Client: My target is a SnoaL-like protein from Pseudonocardiaceae, possibly a single domain of it. Where does my 77-residue minibinder sit?

Target: MSDLGSTPLGVAVRDTTRQEIAEWFAQYDALVPTADVERMAELAVFPLNEVTDSADGTGSANQTDRADYLQVMRAQLGSAPADLDMRVTRTPIFLSENIVLVVSDGTMTAAGQTVPMHYADVLIRVAGQWRFQTQIQAGWG

Starting binder: MIDLLDEGISLEEKVRYLRENVDTLGPEAELHFWVLYVELESYLRRNPRASPRYRELAEEVERLFRRYRAIMAARRR

Backbone model:
């Protein structure tokens, strides 16, 4: 029988590994406002897994290739409000030194309006570098 | 203004509202309109079998969003 409680999540990893993830997201967060989608694509593996659900209660999974990723990111980031402010708190859950689930909670704000954000990502270490492997966003399916 | 991100409001009703109001919406609508656009673009990409009617409505949201942005850009000058 499994227990869904407040048991500590994930495994302990080296302090340097935790710092790598913190710095990785600082780098990623600095890229997003620049809309340098080519640099953003270097931070993912392709095909990139996507997990979502729909309002009818059904979950789904898809994969995105690099060309589609670039096209989508250019369109979406290029049309974002100019005064968009994103504030995110991230909670990493390591499954090993090379695999982390990161839960993100925050808000988007523009022109006095605020929309909450809740999503998650799986990152893996590939040839010494962290990359997105799965992105998880509700309500996009 | 209706809540463009309310799942209880049909896409048809959202499009009707936007069609009737795009020329008068202020900057306070931008975030919700942009999020709606992003959600619909993502849905269509993941659902190639979406009904022709739904696809038409989502494409109309895109056209209305582009019109809204052009209006906002003109007002900022």
């Amino acid at each position: 029988m499994s227990d869904l409680g407040s048991t500590p999540l994930g495994v302990a990893v080296r302090d340097t590994t935790r710092q790598e993830i913190a710095e990785w997201f600082a780098q990623y967060d600095a890229l997003v406002p620049t809309a340098d989608v080519e640099r953003m694509a270097e931070l993912a593996v392709f095909p990139l897994n996507e997990v979502t659900d729909s309002a009818d209660g059904t979950g789904s999974a898809n994969q995105t290739d690099r060309a589609d990723y670039l096209q989508v990111m250019r369109a979406q980031l290029g049309s974002a409000p100019a005064d968009l402010d994103m504030r995110v708190t991230r909670t990493p859950i390591f499954l090993s030194e090379n695999i982390v689930l990161v839960v993100s909670d925050g808000t988007m704000t523009a022109a006095g309006q605020t929309v909450p954000m809740h999503y998650a990502d799986v990152l893996i270490r590939v040839a010494g570098q962290w990359r997105f492997q799965t992105q998880i966003q509700a309500g996009w399916g | 203004m209706i809540d463009l991100l309310d799942e209880g409001i049909s896409l048809e009703e959202k499009v009707r509202y936007l069609r009737e109001n795009v020329d008068t919406l202020g900057p306070e609508a931008e975030l919700h309109f942009w999020v709606l656009y992003v959600e619909l673009e993502s849905y269509l990409r993941r659902n190639p079998r979406a009904s022709p009617r739904y696809r038409e409505l989502a494409e109309e949201v895109e056209r209305l969003f582009r019109r809204y942005r052009a209006i906002m850009a003109a007002r900022r000058r």

Consultant: Mainly, its second helix lies across a site spanning the target's Val72 to Leu84, Met108 to Val115, and a patch around Glu50, Asn62 and Trp140. The structures and changes in binding I describe are all computed predictions, not measurements.

Client: The first candidate has E7Q, L31F, Y37R and R46W. How does it fare?

Consultant: It is far inferior to the start by the score, with no reliable placement on the target. The binder's Leu31 originally nestles among the target's Met108, Ala110 and Val115, while its Arg46 forms a salt bridge with Glu50. Aromatic rings may fit these spots poorly, but no swap can be blamed individually.

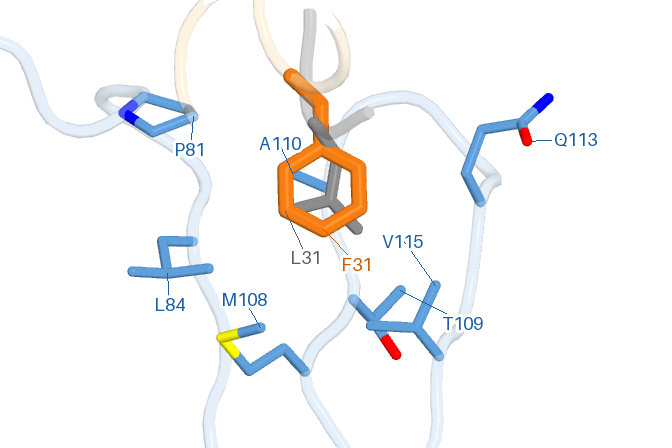
L31F beside the target's Met108, Ala110 and Val115, with the old side chain gray, the new one orange and target residues blue. Dashes in these pictures mark polar contacts in a single prediction; some don't hold up in repeat predictions, and the text doesn't count them.

Client: What about E28R, W34Y and R69E?

Consultant: By the score, far inferior, and no credible complex emerges. In the start, the binder's Trp34 hydrogen-bonds to the target's Gln76 backbone and Ser79 and rests against Pro81, Leu84 and Met108. Tyrosine offers less surface, and glutamate cannot donate the hydrogen bond that binder Arg69 gives the target's Gly78 backbone.

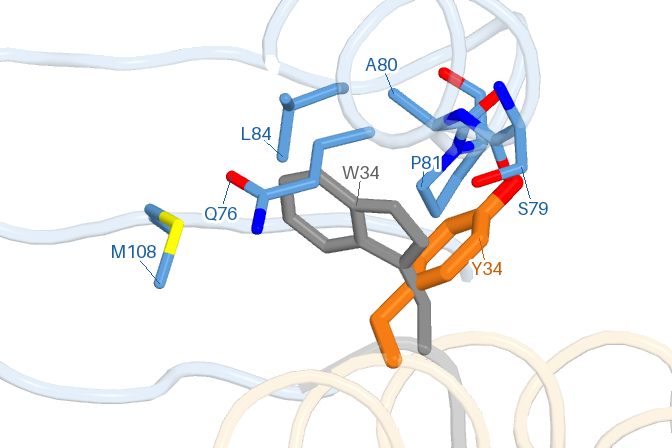
W34Y, overlaid on the earlier pose, near the target's Gln76, Ser79, Pro81 and Leu84.

Client: And Y37W, E39R and Y43I?

Consultant: This candidate is superior by the score and becomes the best design so far. The binder's Trp37 settles against the target's Ala75, which tyrosine only grazed. Binder Ile43 keeps the contact with the target's Gly141 and adds Trp140, which Arg39 touches just as glutamate did. Fuller nonpolar packing may explain the gain, though the swaps share the credit.

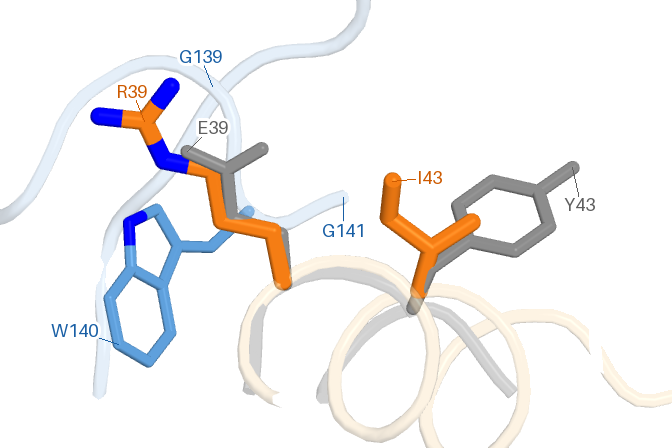
Y43I and E39R alongside the target's Gly139, Trp140 and Gly141.

Client: Building on that, how do E30Y, W34Y, S42A and R69Y do?

Consultant: They are inferior by the score. The binder's Tyr30 removes a negative charge near the target's Asp83 and hydrogen-bonds to the Ser79 backbone. However, binder Tyr34 loses the target's Leu84 and the hydrogen bond to Ser79, and Ala42 cannot bond to the Trp140 backbone as serine did. Binder Tyr69 stays against Ser79. The losses seem to outweigh the gains.

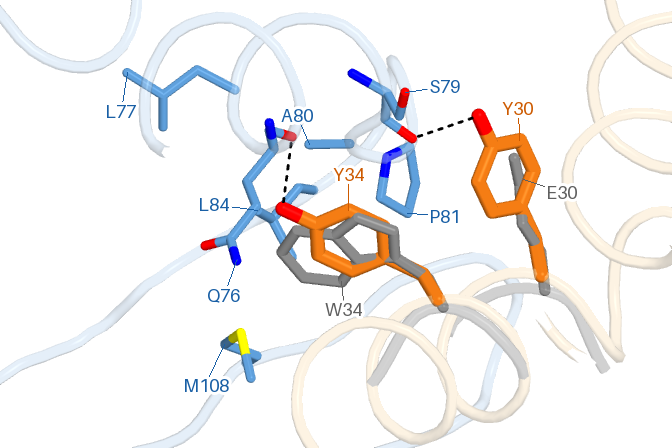
W34Y and E30Y with the target's Gln76, Ser79, Pro81 and Leu84.

Client: Suppose we take E28M, E30P, R39F and R69Q.

Consultant: The result is far inferior by the score, and its position is uncertain. The binder's Glu28 had touched the target's Gln113, and its Glu30 had touched Pro81. Proline lacks a backbone NH and could disturb the helix there, although the other swaps may matter too.

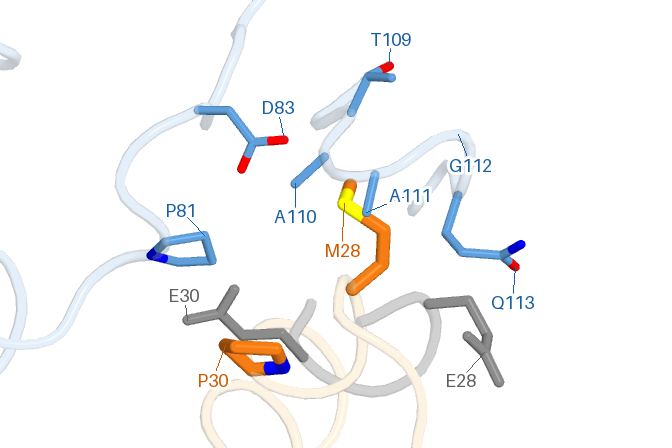
E28M and E30P, superimposed on the earlier pose, near the target's Pro81, Asp83 and Gln113.

Client: What happens with E28D, R39E and I43M?

Consultant: The score makes it far inferior to the best design so far, with no dependable docking. The binder's Arg39 and Ile43 both lean on the target's Trp140, so that patch changes from both sides. Yet the start docked with Glu39, and the contacts leave the size of this drop unexplained.

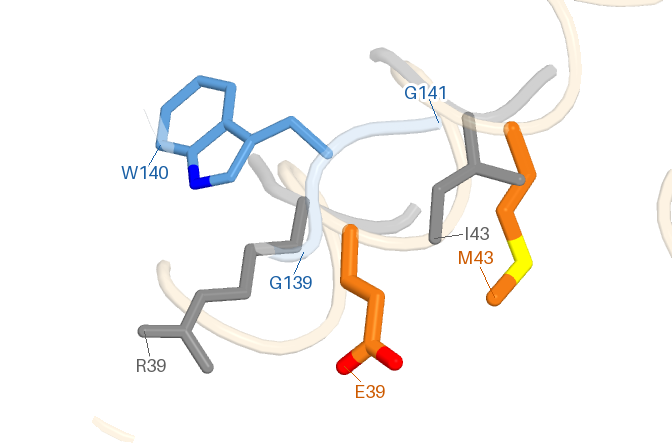
I43M and R39E, placed on the earlier pose, by the target's Gly139, Trp140 and Gly141.

Client: How about I43P, R46I and F65Q?

Consultant: Far inferior by the score. The binder's Ile46 gives up arginine's salt bridge to the target's Glu50 but packs against Glu50, Thr52, Ala61 and Asn62. Binder Pro43 keeps the target's Trp140 and loses Gly141, and neighboring Ser42 loses its bond to the Trp140 backbone. Binder position 65 only brushes the target either way. Proline distorting the helix is a plausible cause.

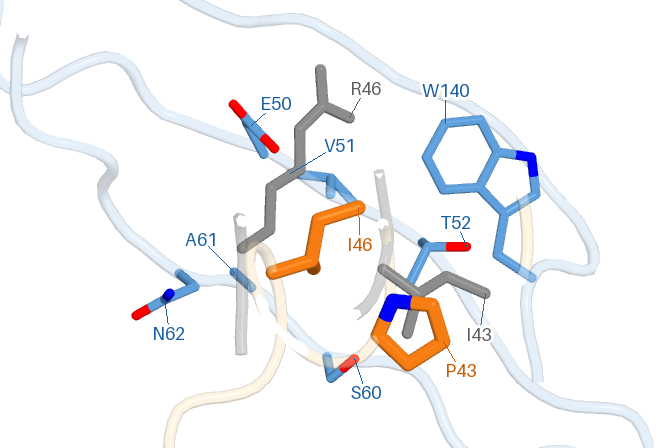
R46I and I43P, with the old binder overlaid on the new pose, near the target's Glu50, Thr52, Asn62 and Trp140.

Client: What do E28D, L31P, V35I and R46Q give?

Consultant: A candidate that is far inferior by the score and has no convincing pose. Proline replaces the binder's Leu31, probably sacrificing both helix geometry and packing around the target's Met108 and Val115. Binder Gln46 also lacks the charge to pair with the target's Glu50.

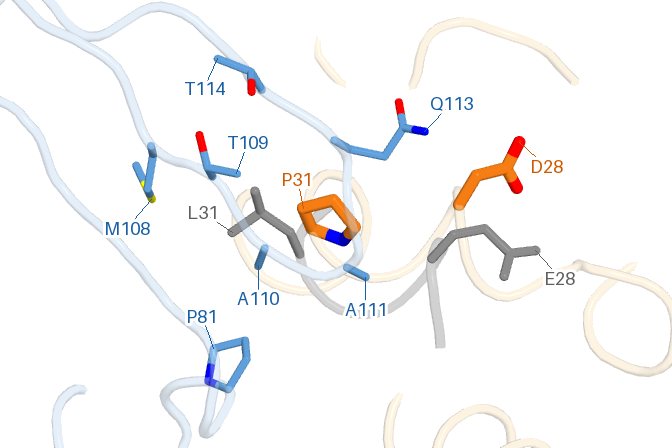
L31P and E28D next to the target's Met108, Ala110 and Gln113.

Client: Consider L5I, E7L, E28R and R45M.

Consultant: That set comes out far inferior by the score. The binder's Ile5 and Arg28 keep their predecessors' contacts with the target's Val115 and Gln113, and Leu7 reaches Gly139. Binder Met45 adds the target's Asp68 and Gln71 to arginine's Val72 contact. Although binder Ser42 loses its hydrogen bond to Trp140, the contacts hardly explain so large a decline.

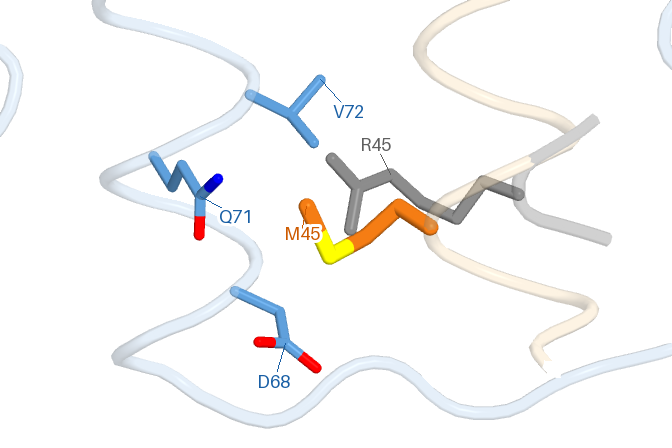
R45M facing the target's Asp68, Gln71 and Val72.

Client: And R69K alone?

Consultant: By the score it is superior, so Lys69 is carried forward. Like arginine, this binder lysine packs on the target's Ser79 and hydrogen-bonds to its backbone. Elsewhere, the binder's Glu28 leaves the target's Gln113, and Trp34 loses its bond to Ser79. The credit belongs to this swap, but the contacts do not reveal why it helps.

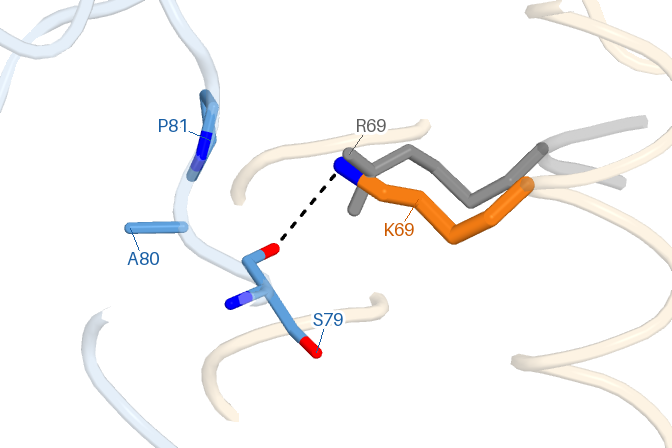
R69K near the target's Ser79, Ala80 and Pro81.

Client: From there, what about W34Y, R39F and K69R?

Consultant: The candidate is far inferior by the score. The binder shifts, and none of the swapped residues holds a stable contact. Previously its Trp34 and Lys69 engaged the target around Ser79, and its Arg39 touched Trp140. Binder Ile43 also leaves Trp140, suggesting that the changes together unseat the helix.

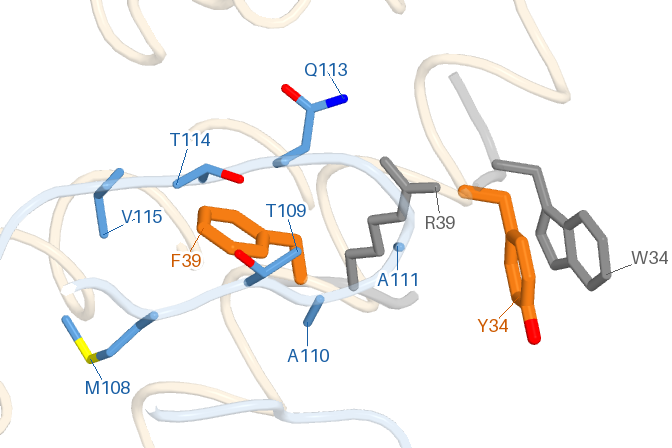
W34Y and R39F, with the old binder superimposed on the new pose, shown with the target's Met108, Gln113 and Val115.

Client: How do L31M, R39K, I43R and F65N compare?

Consultant: They are far inferior by the score, leaving no trustworthy pose. On the binder, Met31 stays nonpolar but lacks leucine's branched shape, Arg43 brings charge where isoleucine met the target's Trp140, and Asn65 removes a ring that lay against the target's Ser79. Any of these could weaken packing.

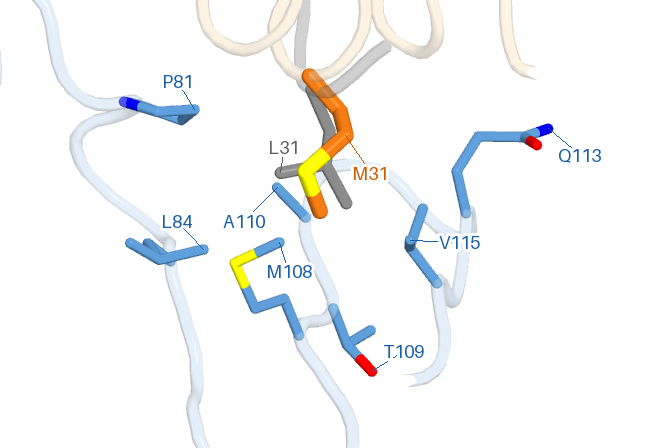
L31M among the target's Met108, Ala110, Gln113 and Val115.

Client: What of E7P, S42N, R46I and Y68F?

Consultant: This one is superior by the score and takes over as the best design so far. The binder's Asn42 trades serine's bond to the target's Trp140 backbone for hydrogen bonds to Gln76 and Gln137, a good match for an amide that both donates and accepts. Binder Ile46 forgoes the salt bridge but packs across the target's Glu50, Thr52, Ser60 and Ala61. Binder Pro7 just skims Trp140, and Phe68 has no lasting contact. R46I also appeared in the inferior candidate with Pro43, so its company evidently matters.

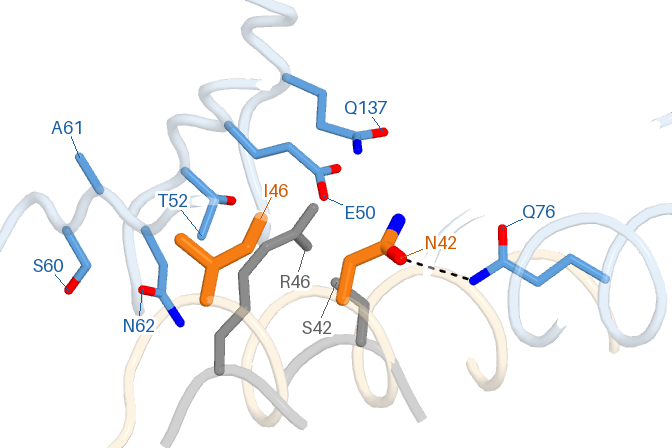
R46I and S42N with the target's Glu50, Thr52, Ser60, Gln76 and Gln137.

Client: Against that design, how are D23E, W37A and Y54T?

Consultant: About level by the score, so they are not adopted. The binder's Ala37 loses tryptophan's packing on the target's Ala75, Gln76 and Ser79, while positions 23 and 54 contribute little or no contact. Binder Trp34 regains its bond to Ser79 and Arg39 reaches the target's Gly139, which may compensate. Trp37 appears dispensable here.

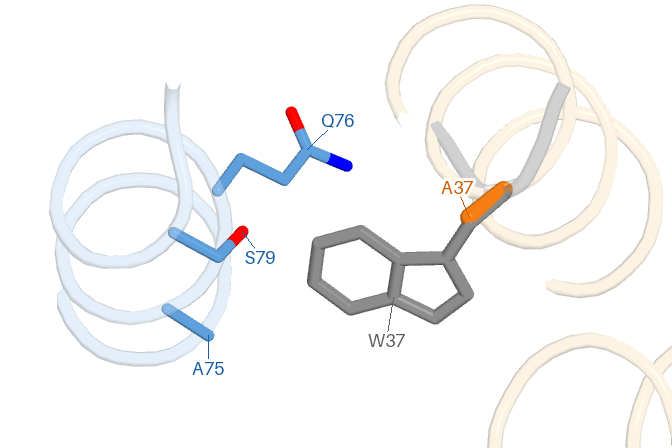
W37A opposite the target's Ala75, Gln76 and Ser79.

Client: And L31R, E41A, I46G and N47H?

Consultant: Far inferior by the score, without a settled placement. The binder's Arg31 would put charge beside the target's nonpolar Met108 and Val115. Binder Ala41 cannot keep glutamate's hydrogen bond to the target's Gln76, Gly46 has no side chain to pack, and His47 replaces an asparagine bonded to Ser60.

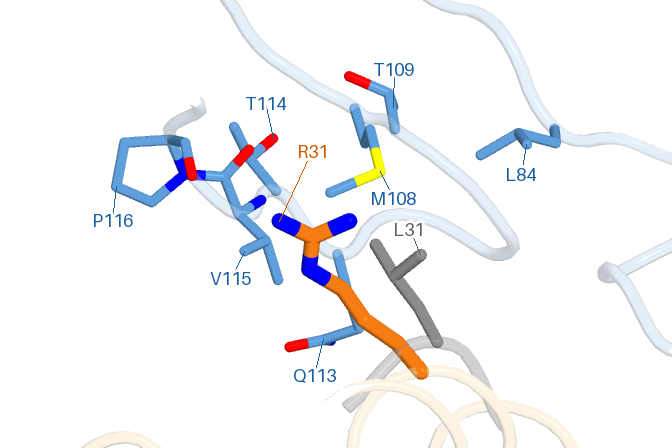
L31R, overlaid on the earlier pose, near the target's Met108, Gln113 and Val115.

Client: What about W34L, E41Y, N47A and K69A?

Consultant: By the score they are far inferior, and the pose is unresolved. The side chains of binder Leu34, Ala47 and Ala69 cannot make their predecessors' hydrogen bonds to the target's Gln76, Ser60 and Ser79, respectively. Tyr41 also alters a partner of Gln76. The damage may be cumulative.

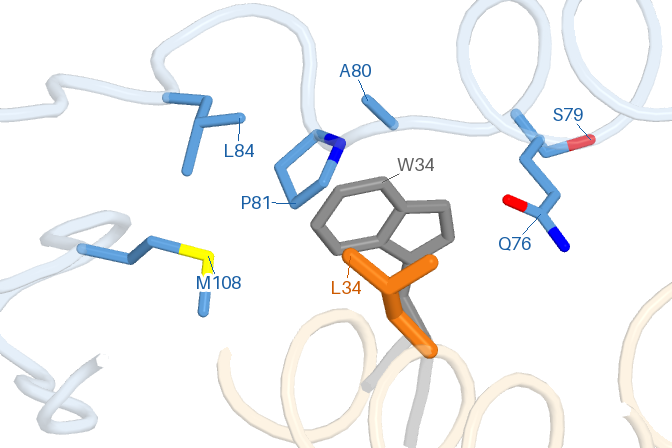
W34L, set on the earlier pose, beside the target's Gln76, Ser79, Pro81 and Leu84.

Client: Which design is best overall?

Consultant: The one carrying E7P, Y37W, E39R, S42N, Y43I, R46I, Y68F and R69K. It is far superior to the start by the score, with a confidently predicted interface.

Final binder: MIDLLDPGISLEEKVRYLRENVDTLGPEAELHFWVLWVRLENILRINPRASPRYRELAEEVERLFRRFKAIMAARRR

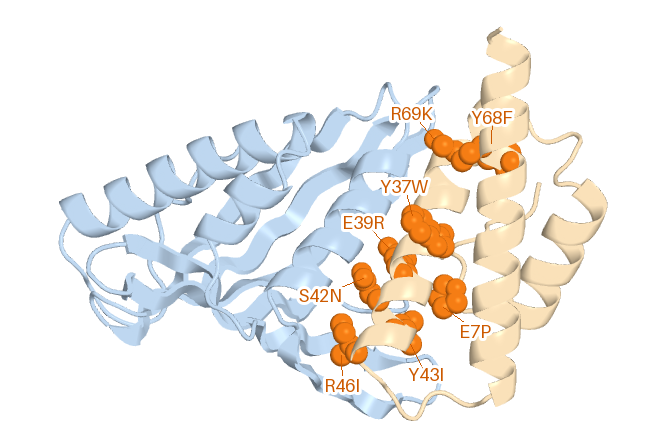
The whole final complex, with the target pale blue, the binder pale orange and side chains that differ from the start as orange spheres.

Client: So what does this target want from a binder?

Consultant: The predictions favor an unbroken helix with Leu31 against the target's Met108 and Val115, and Trp34 bonding to the Gln76 backbone while covering Pro81 and Leu84. Every candidate replacing either is inferior, although always alongside other swaps.

Further along, they favor polar binder side chains, Glu41 and Asn42, facing the target's Gln76 and Gln137, with Asn47 at Ser60. Branched nonpolar residues suit binder position 43, against Trp140, and position 46, over Thr52 and Ala61, while binder Arg45 pairs with Glu50. At binder position 69, beside the target's Ser79, lysine is preferred to arginine, the only swap tested alone. Position 37 seems more forgiving.

The predictions argue against proline in the contacting helix, charge at binder position 31, a smaller side chain at 34, and removing several hydrogen-bonding groups at once.